Q: The target is a DUF3558 domain-containing protein from Corynebacterium: MRTYTLAPLLAATLLAGCSSTTLIDAPSAPTNAPPSDASGQKAFVFESGTVPIGDFDPFALAPEDYFDPCNDITEDEFRRAGFTGEIKRSTDGEIDSPHGNSFCMFSEPGTFQSKGIANSDGNRSQAEQTRVMVDGIESNILPEIYVYRQEMPLVTTHPCIAQVDTMRGAIGTFFFSLDESYSFDDYCQIAVDLLEQLYLSGAHS

The starting binder is a nanobody, numbered sequentially along its chain: QVQLQESGGGLVQAGGSLRLSCAASGNSAVLYVAGWYRQAPGKEREFVAAILFNGNTKYADSVKGRFTISRDNAKNTVYLQMNSLKPEDTAVYYCASLLFGYWGQGTQVTVSS

In silico complex, binder last:
Amino acid sequence: MRTYTLAPLLAATLLAGCSSTTLIDAPSAPTNAPPSDASGQKAFVFESGTVPIGDFDPFALAPEDYFDPCNDITEDEFRRAGFTGEIKRSTDGEIDSPHGNSFCMFSEPGTFQSKGIANSDGNRSQAEQTRVMVDGIESNILPEIYVYRQEMPLVTTHPCIAQVDTMRGAIGTFFFSLDESYSFDDYCQIAVDLLEQLYLSGAHS
Amino acid sequence: QVQLQESGGGLVQAGGSLRLSCAASGNSAVLYVAGWYRQAPGKEREFVAAILFNGNTKYADSVKGRFTISRDNAKNTVYLQMNSLKPEDTAVYYCASLLFGYWGQGTQVTVSS
């Protein structure tokens, strides 16, 4: 009878001895490669699942396949990414997800700031046609982010949106403040930082 | 689709009051961050008031103490109560969804002296 027991601690080693071995089935272990899917495509990685970054066709993607950020991102994942304060979810709307419109806002009592996140069926190409694109604000961490503002003539204060396309629709983050100490560039940088941190936080899961 | 419908404008004597309403359809989040702006003839559109999701409000200095913005979530409606009106308040008043980037069509307020 051979001593293929685990008793000799694996340290074992070495061991040692059997070339094809189930013994070597031990351990691949590793380092989790951060935020990608199995094919190496960049992805958000949440407890709820993986959301691969990439193009989507809003006319072909089924409503139930859209990512639902407000329900599928956990409170811990949100807080690690910098979404602080009380959450308010919108569930009333004619949208094409199993949970209705996935839009949520975070605010701290007594502040003039709002930050939030939504899914969208508008991709980069549609934003370039219908929104005011913001140049000069980029992400080294997630270069696929594009930044835009709403087209609101004569309004000098409005949200900046940082957005990325995924195989499950677009995900956009925003920051808005009525506090005049913030510049519009600050809105954009904060929106980008939120989206980057969602991407990076998932890597810890 | 989102629509913003303003009402309550009209002609009023100086010192009088009006209440403007802005009703949104389509999505309850449209007015979570909402504002009122106004444009007088020959002038640029200017900020009047805003209300945030947390209920906090902000006013232009020219209307502070006279105007009050409020929101009725059940009706998906934002209001502007305008008291102690002055001729310089004469303008087209616009409701805005600041978060979603929508304007209403505007309602005329005319304050006679």
């Amino acid at each position: 009878m051979r001593t293929y027991t685990l008793a000799p601690l694996l340290a074992a080693t070495l061991l040692a001895g059997c070339s094809s071995t189930t013994l070597i089935d031990a351990p691949s272990a590793p380092t989790n490669a951060p935020p990608s899917d199995a094919s190496g495509q960049k992805a958000f990685v949440f407890e709820s699942g993986t959301v691969p970054i990439g193009d989507f066709d809003p006319f072909a993607l089924a409503p139930e396949d859209y990512f639902d950020p407000c329900n599928d991102i956990t409170e811990d994942e949100f807080r690690r990414a910098g979404f602080t304060g009380e959450i308010k979810r919108s569930t009333d709307g004619e949208i094409d997800s199993p949970h209705g419109n996935s839009f949520c806002m975070f605010s701290e009592p007594g502040t003039f700031q709002s930050k939030g996140i939504a899914n969208s069926d508008g991709n980069r190409s549609q934003a370039e046609q219908t929104r005011v694109m913001v140049d000069g604000i980029e992400s080294n961490i997630l270069p696929e982010i594009y930044v835009y503002r709403q087209e609101m003539p004569l309004v000098t204060t409005h949200p900046c949106i940082a957005q990325v396309d995924t195989m499950r629709g677009a995900i956009g983050t925003f920051f808005f403040s009525l506090d005049e100490s913030y510049s519009f560039d600050d809105y954009c940088q904060i929106a980008v930082d939120l989206l980057e941190q969602l991407y990076l936080s998932g890597a810890h899961s | 689709q989102v629509q913003l419908q303003e009402s309550g404008g009209g002609l009023v004597q100086a010192g009088g009051s009006l209440r403007l309403s802005c009703a949104a359809s389509g999505n309850s989040a449209v007015l979570y961050v909402a504002g009122w702006y106004r444009q007088a003839p020959g002038k640029e559109r200017e900020f009047v008031a805003a209300i945030l999701f947390n209920g906090n409000t902000k006013y232009a200095d020219s209307v502070k103490g006279r105007f009050t913005i409020s929101r009725d979530n059940a009706k998906n409606t934002v209001y502007l109560q305008m008291n102690s009106l002055k001729p310089e308040d004469t303008a087209v008043y616009y409701c805005a969804s600041l978060l979603f980037g929508y304007w209403g069509q505007g309602t005329q307020v005319t304050v006679s002296s």

Where do they meet?

A: On target strands bearing F103, M105, F174 and F176, and on loops around D92, F112, M152 and L178. All three CDRs and some framework residues take part. Every structure and binding outcome here is computed, not measured.

Q: Binder A29, in CDR1, rests against target F103. Say whether A29S is predicted to hurt or help binding.

A: Neither. Serine keeps that contact, and binder Y32 picks up target S90. Either small side chain seems to fit.

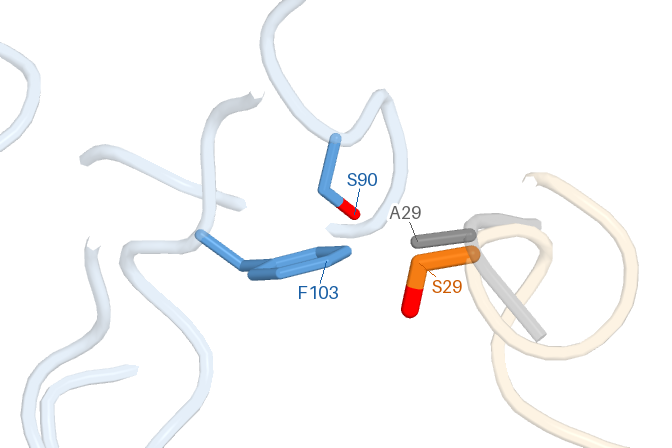
A29S near target S90 and F103, with the old side chain gray, the new one orange and target residues blue. The close-ups each come from a single predicted structure, whose polar contacts are dashed; the text goes by what most predictions agree on, which may be fewer bonds.

Q: Binder V33 touches target F176, and binder N54 hydrogen-bonds to the target backbone at E108 and T111. Suppose V33P+N54R were present. Would predicted binding be poorer?

A: Yes, far poorer, with no reliable placement on the target. Proline may distort CDR1, or arginine may be too long for those bonds; the blame can't be divided.

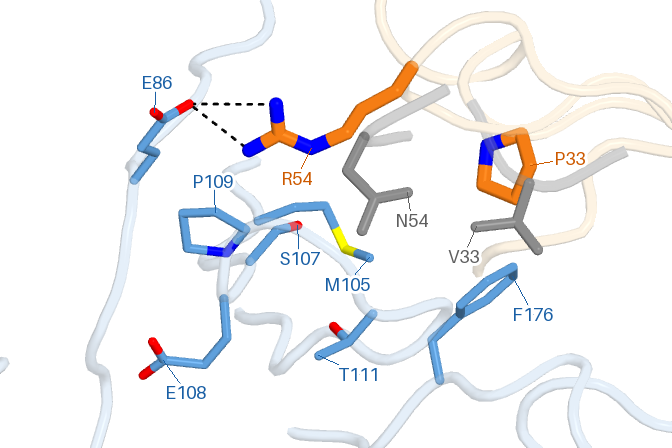
V33P+N54R with target S107, E108, T111 and F176.

Q: Binder N56, in CDR2, bonds to the target's T111 backbone and touches its F112. Binder F100, in CDR3, meets target F103. Would I regret ordering N56R+F100L?

A: Not really; predicted binding is about unchanged. Arginine bonds to the target's G110 backbone instead and keeps F112, while leucine only grazes target F103 and Q150. A gain and a loss could be cancelling.

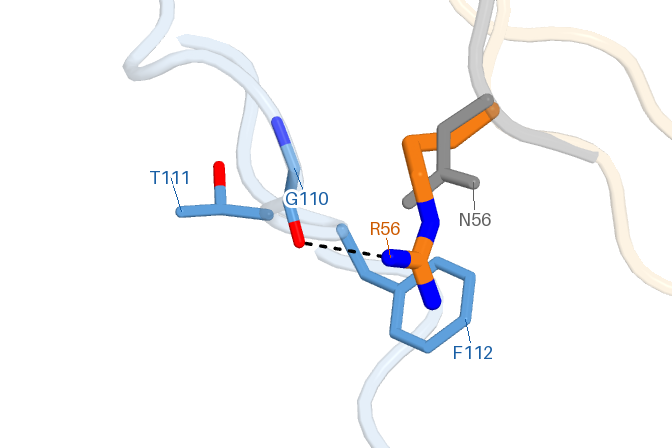
N56R beside target G110, T111 and F112.

Q: Binder S28, in CDR1, hydrogen-bonds to target D92, and N56 holds the target's T111 backbone. Is binding predicted to be better with S28Y+N56Q?

A: No, about the same. Tyrosine lies against target I95, and glutamine against G110 and F112. Both hydrogen bonds go, perhaps offset by the new packing.

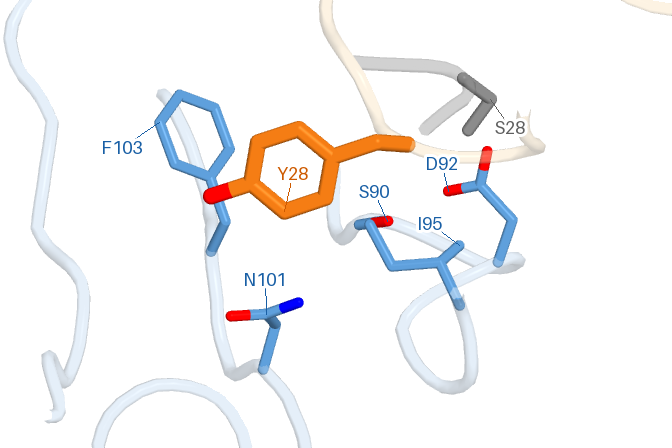
S28Y near target D92 and I95.

Q: Binder L99, in CDR3, nestles among target F103, M105 and F174, and its backbone bonds to Q150. Identify the predicted impact of L99P.

A: Binding strength decreases, and no dependable pose emerges. Proline has less reach, lacks a backbone NH and constrains the loop, any of which could unseat it.

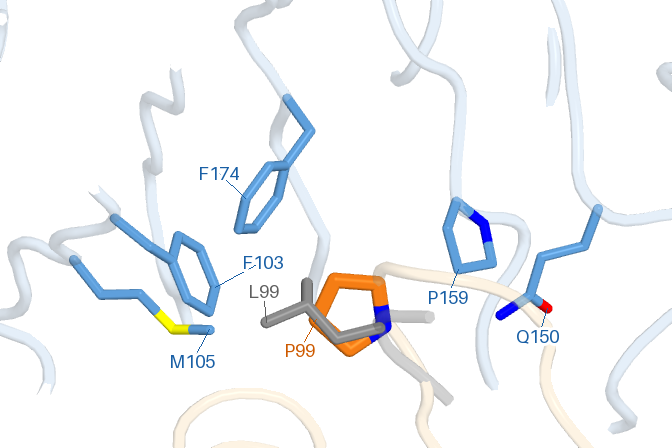
L99P with target F103, M105, Q150 and F174.

Q: Binder L52, in CDR2, contacts target F112, F176 and L178. Say whether L52M should hurt or help.

A: It helps in the prediction, and joins the parent sequence. Methionine keeps target F112 and L178 and trades F176 for Q113, while binder W103 gains a bond to the target's P153 backbone. A flexible, unbranched chain may fit this hydrophobic patch better.

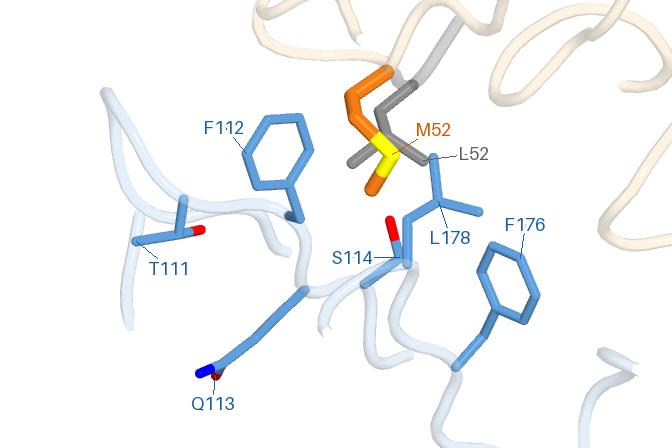
L52M among target F112, Q113, F176 and L178.

Q: Binder K58, in CDR2, now touches target F112 and L178, bonds to the L178 backbone and forms a salt bridge with E180. Suppose K58F were present. Would binding be poorer?

A: Yes, it is predicted to be. Phenylalanine only brushes target L178, apparently offering little in return for the lost polar contacts.

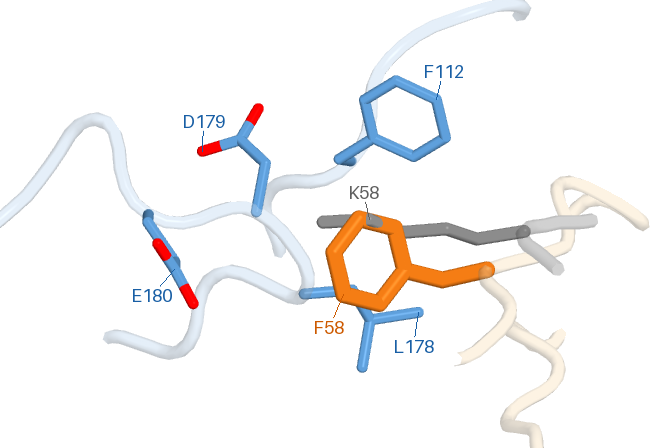
K58F near target F112, L178 and E180.

Q: Binder N56 still bonds to target T111 and leans on F112. Is N56V an order I'd regret?

A: Not really; modelled binding holds level. Valine lies against target G110, T111 and F112 without the hydrogen bond, suggesting that bond is dispensable.

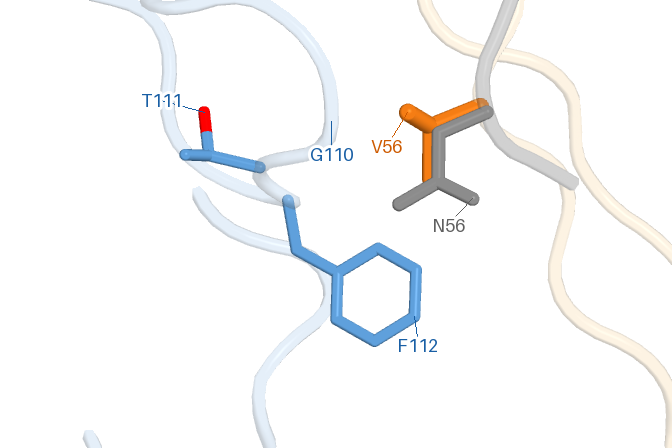
N56V against target G110, T111 and F112.

Q: Back to binder K58, with its links to target F112, L178 and E180. Is predicted binding better with K58R?

A: No, worse. Arginine keeps both the backbone bond and the salt bridge, though it loses target F112. The contacts don't clearly explain the drop, but positive charge alone seems insufficient.

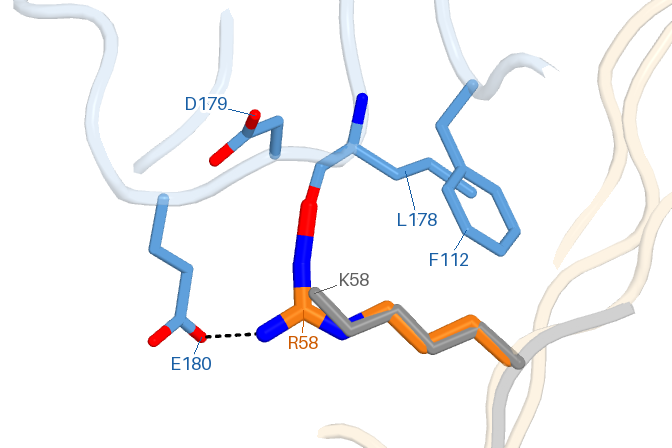
K58R with target F112, L178 and E180.

Q: Identify the expected impact of N56S, where the binder's asparagine meets target T111 and F112.

A: Predicted binding strength is essentially unaffected. Serine makes the same contacts, so its hydroxyl seems an adequate substitute. The parent sequence still carries only L52M.

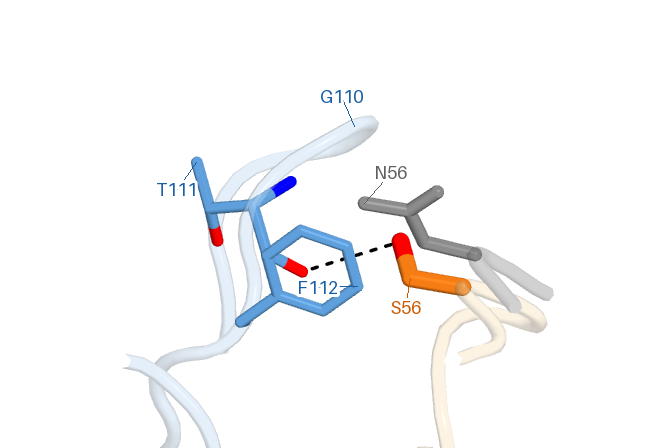
N56S beside target T111 and F112.

Q: Binder S28 hydrogen-bonds to target D92. Say whether S28D hurts or helps in the prediction.

A: It helps, and is carried forward. Aspartate hydrogen-bonds to target S90 and T91 and to the backbone of T91 and D92. That network probably outweighs having a like charge near D92. Elsewhere, binder K58 loses its salt bridge.

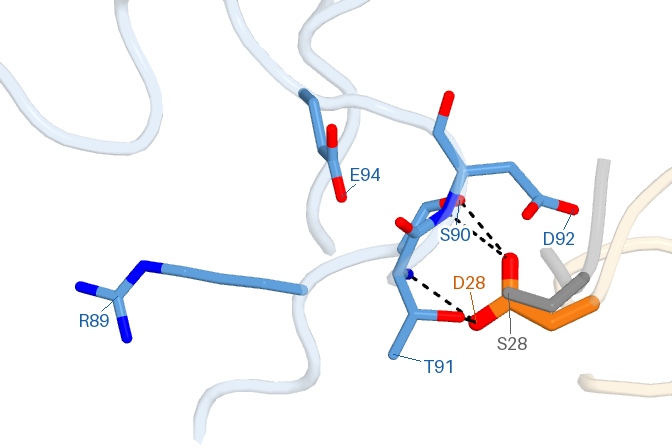
S28D at target S90, T91 and D92.

Q: Binder K58 retains target F112, L178 and the backbone bond. Suppose K58Y were present. Would binding be poorer?

A: Yes, poorer as modelled. Tyrosine lies against target F112, L178 and D179 but loses the hydrogen bond. In this setting, the ring apparently doesn't make up the difference.

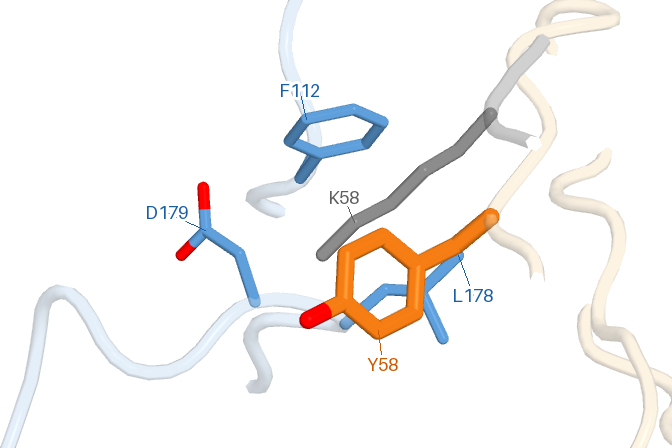
K58Y with target F112, L178 and D179.

Q: Binder Y32, in CDR1, covers target K88, F103 and M105, while binder G101, in CDR3, just reaches target M152. Would I regret Y32I+G101I?

A: Probably; predicted binding gets far worse. I32 keeps only target K88, and I101 meets target Q150 and M152. Losing the ring's coverage may matter, as may stiffening CDR3, but neither mutation appears alone.

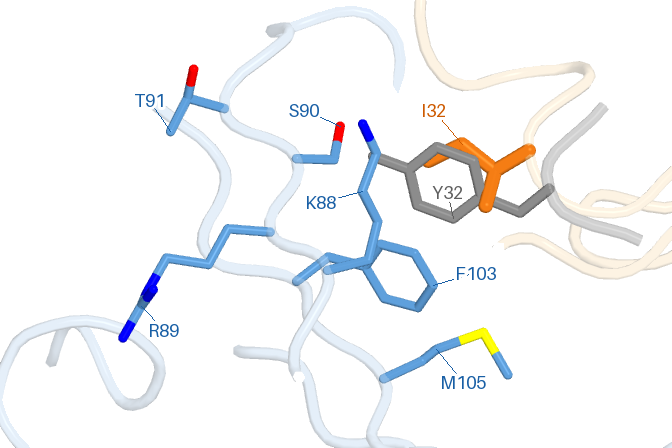
Y32I near target K88, F103 and M105.

Q: Binder N56 now bonds to the target backbone at G110 and T111, and binder K58 at L178. Both touch target F112. Is predicted binding better with N56S+K58Y?

A: Yes, better, and both enter the parent sequence. Serine keeps target T111 and F112, tyrosine covers F112, L178 and D179, and binder M52 gains target S114. K58Y alone is predicted to hurt, and N56S is neutral on an earlier parent, so the benefit seems to need the combination. Perhaps the smaller serine lets the ring settle beside target F112, though the contacts don't establish that.

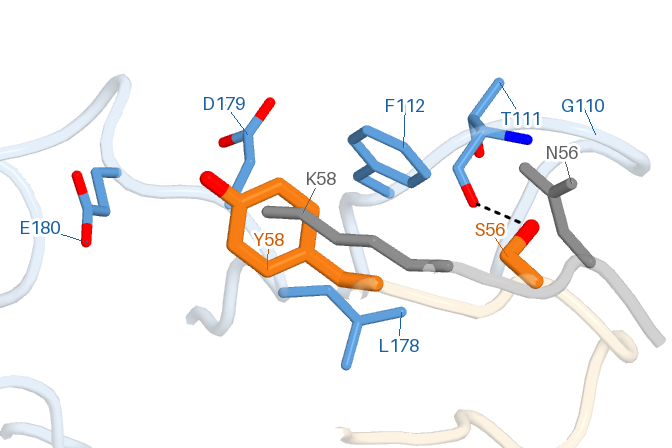
N56S+K58Y around target T111, F112, L178 and D179.

Q: Binder Y32 spans target K88, F103 and M105 and now also bonds to the R89 and S90 backbone. Identify the predicted impact of Y32F.

A: Binding strength barely changes. Phenylalanine touches the same residues without the hydrogen bonds, suggesting the ring matters more than the hydroxyl. The parent keeps tyrosine.

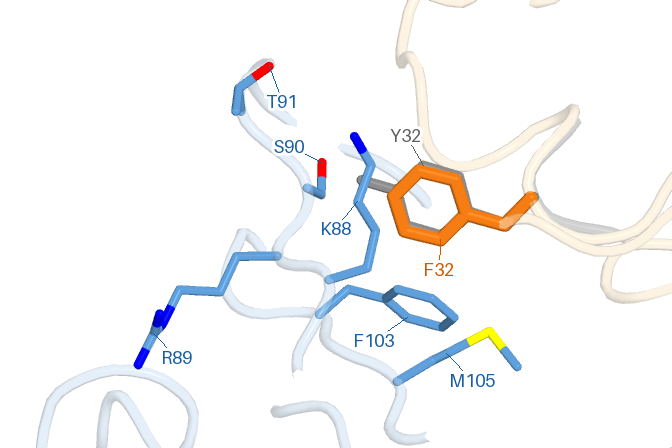
Y32F among target K88, R89, S90, F103 and M105.

Q: Binder F53, in CDR2, lies across target K88, M105, F106 and S107. Binder F100 meets target I95 and F103, with a backbone bond to Q150. Say whether F53Y+F100S should hurt or help.

A: It hurts predicted binding greatly, leaving no trustworthy pose. The added hydroxyl may crowd a snug spot, or serine may give up too much hydrophobic surface; the two can't be separated.

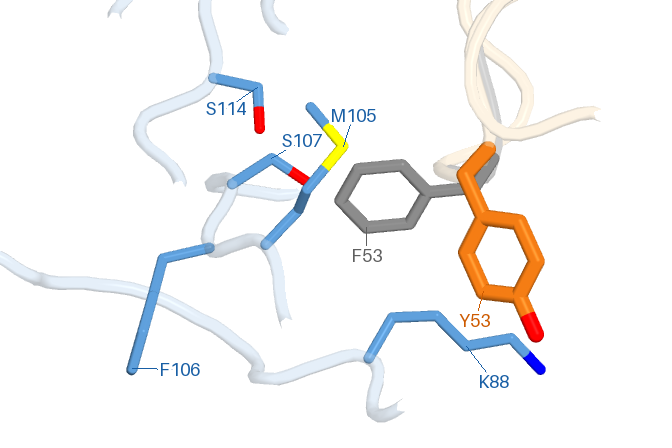
F53Y, laid onto the parent's pose, with target K88, M105, F106 and S107.

Q: Binder L99 now sits against target M105, F174 and F176, still bonded to Q150. Suppose L99W were present. Would binding be poorer?

A: Yes, the prediction is poorer. Tryptophan keeps those contacts and adds target F103, P159 and I161, but binder Y37, M52 and L98 lose contacts with target V155, S114 and F176, respectively. Its bulk may shift the rest of the interface.

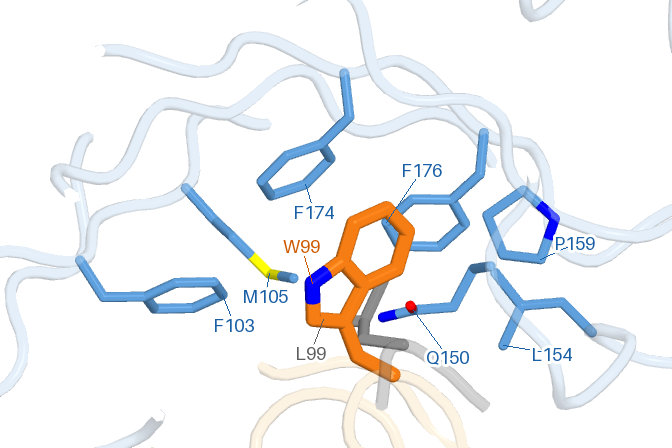
L99W among target F103, M105, P159, F174 and F176.

Q: Which design is best overall?

A: S28D+L52M+N56S+K58Y, with a confidently modelled interface and far better predicted binding than the start. Its sequence is: QVQLQESGGGLVQAGGSLRLSCAASGNDAVLYVAGWYRQAPGKEREFVAAIMFNGSTYYADSVKGRFTISRDNAKNTVYLQMNSLKPEDTAVYYCASLLFGYWGQGTQVTVSS

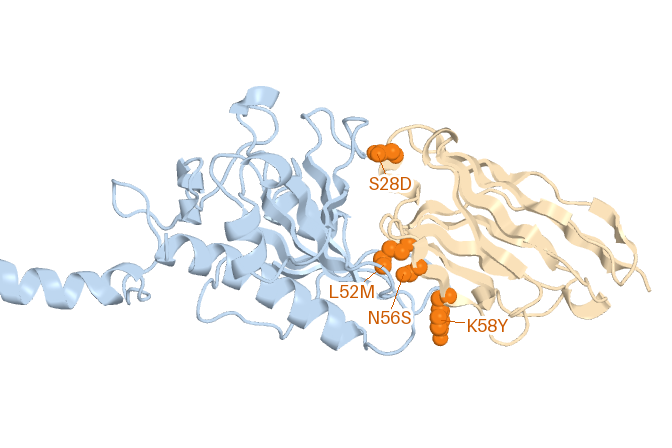
The final complex, target pale blue and binder pale orange, with side chains that differ from the start as orange spheres.

Q: What does this target want from a binder?

A: The predictions favor well-fitted hydrophobic side chains over the target's strands: leucine at binder position 99, an aromatic ring at 32, and methionine at 52 toward target F112 and L178. At the edge, they favor aspartate at binder 28, hydrogen-bonding to the target's S90 to D92 loop. Binder 56 tolerates varied side chains, but tyrosine at 58 is favored only alongside serine at 56.

They disfavor proline or tryptophan at binder 99, and phenylalanine, arginine or tyrosine as lone mutations at 58. V33P+N54R, Y32I+G101I and F53Y+F100S fare especially poorly as pairs, so keeping those binder residues is the cautious choice.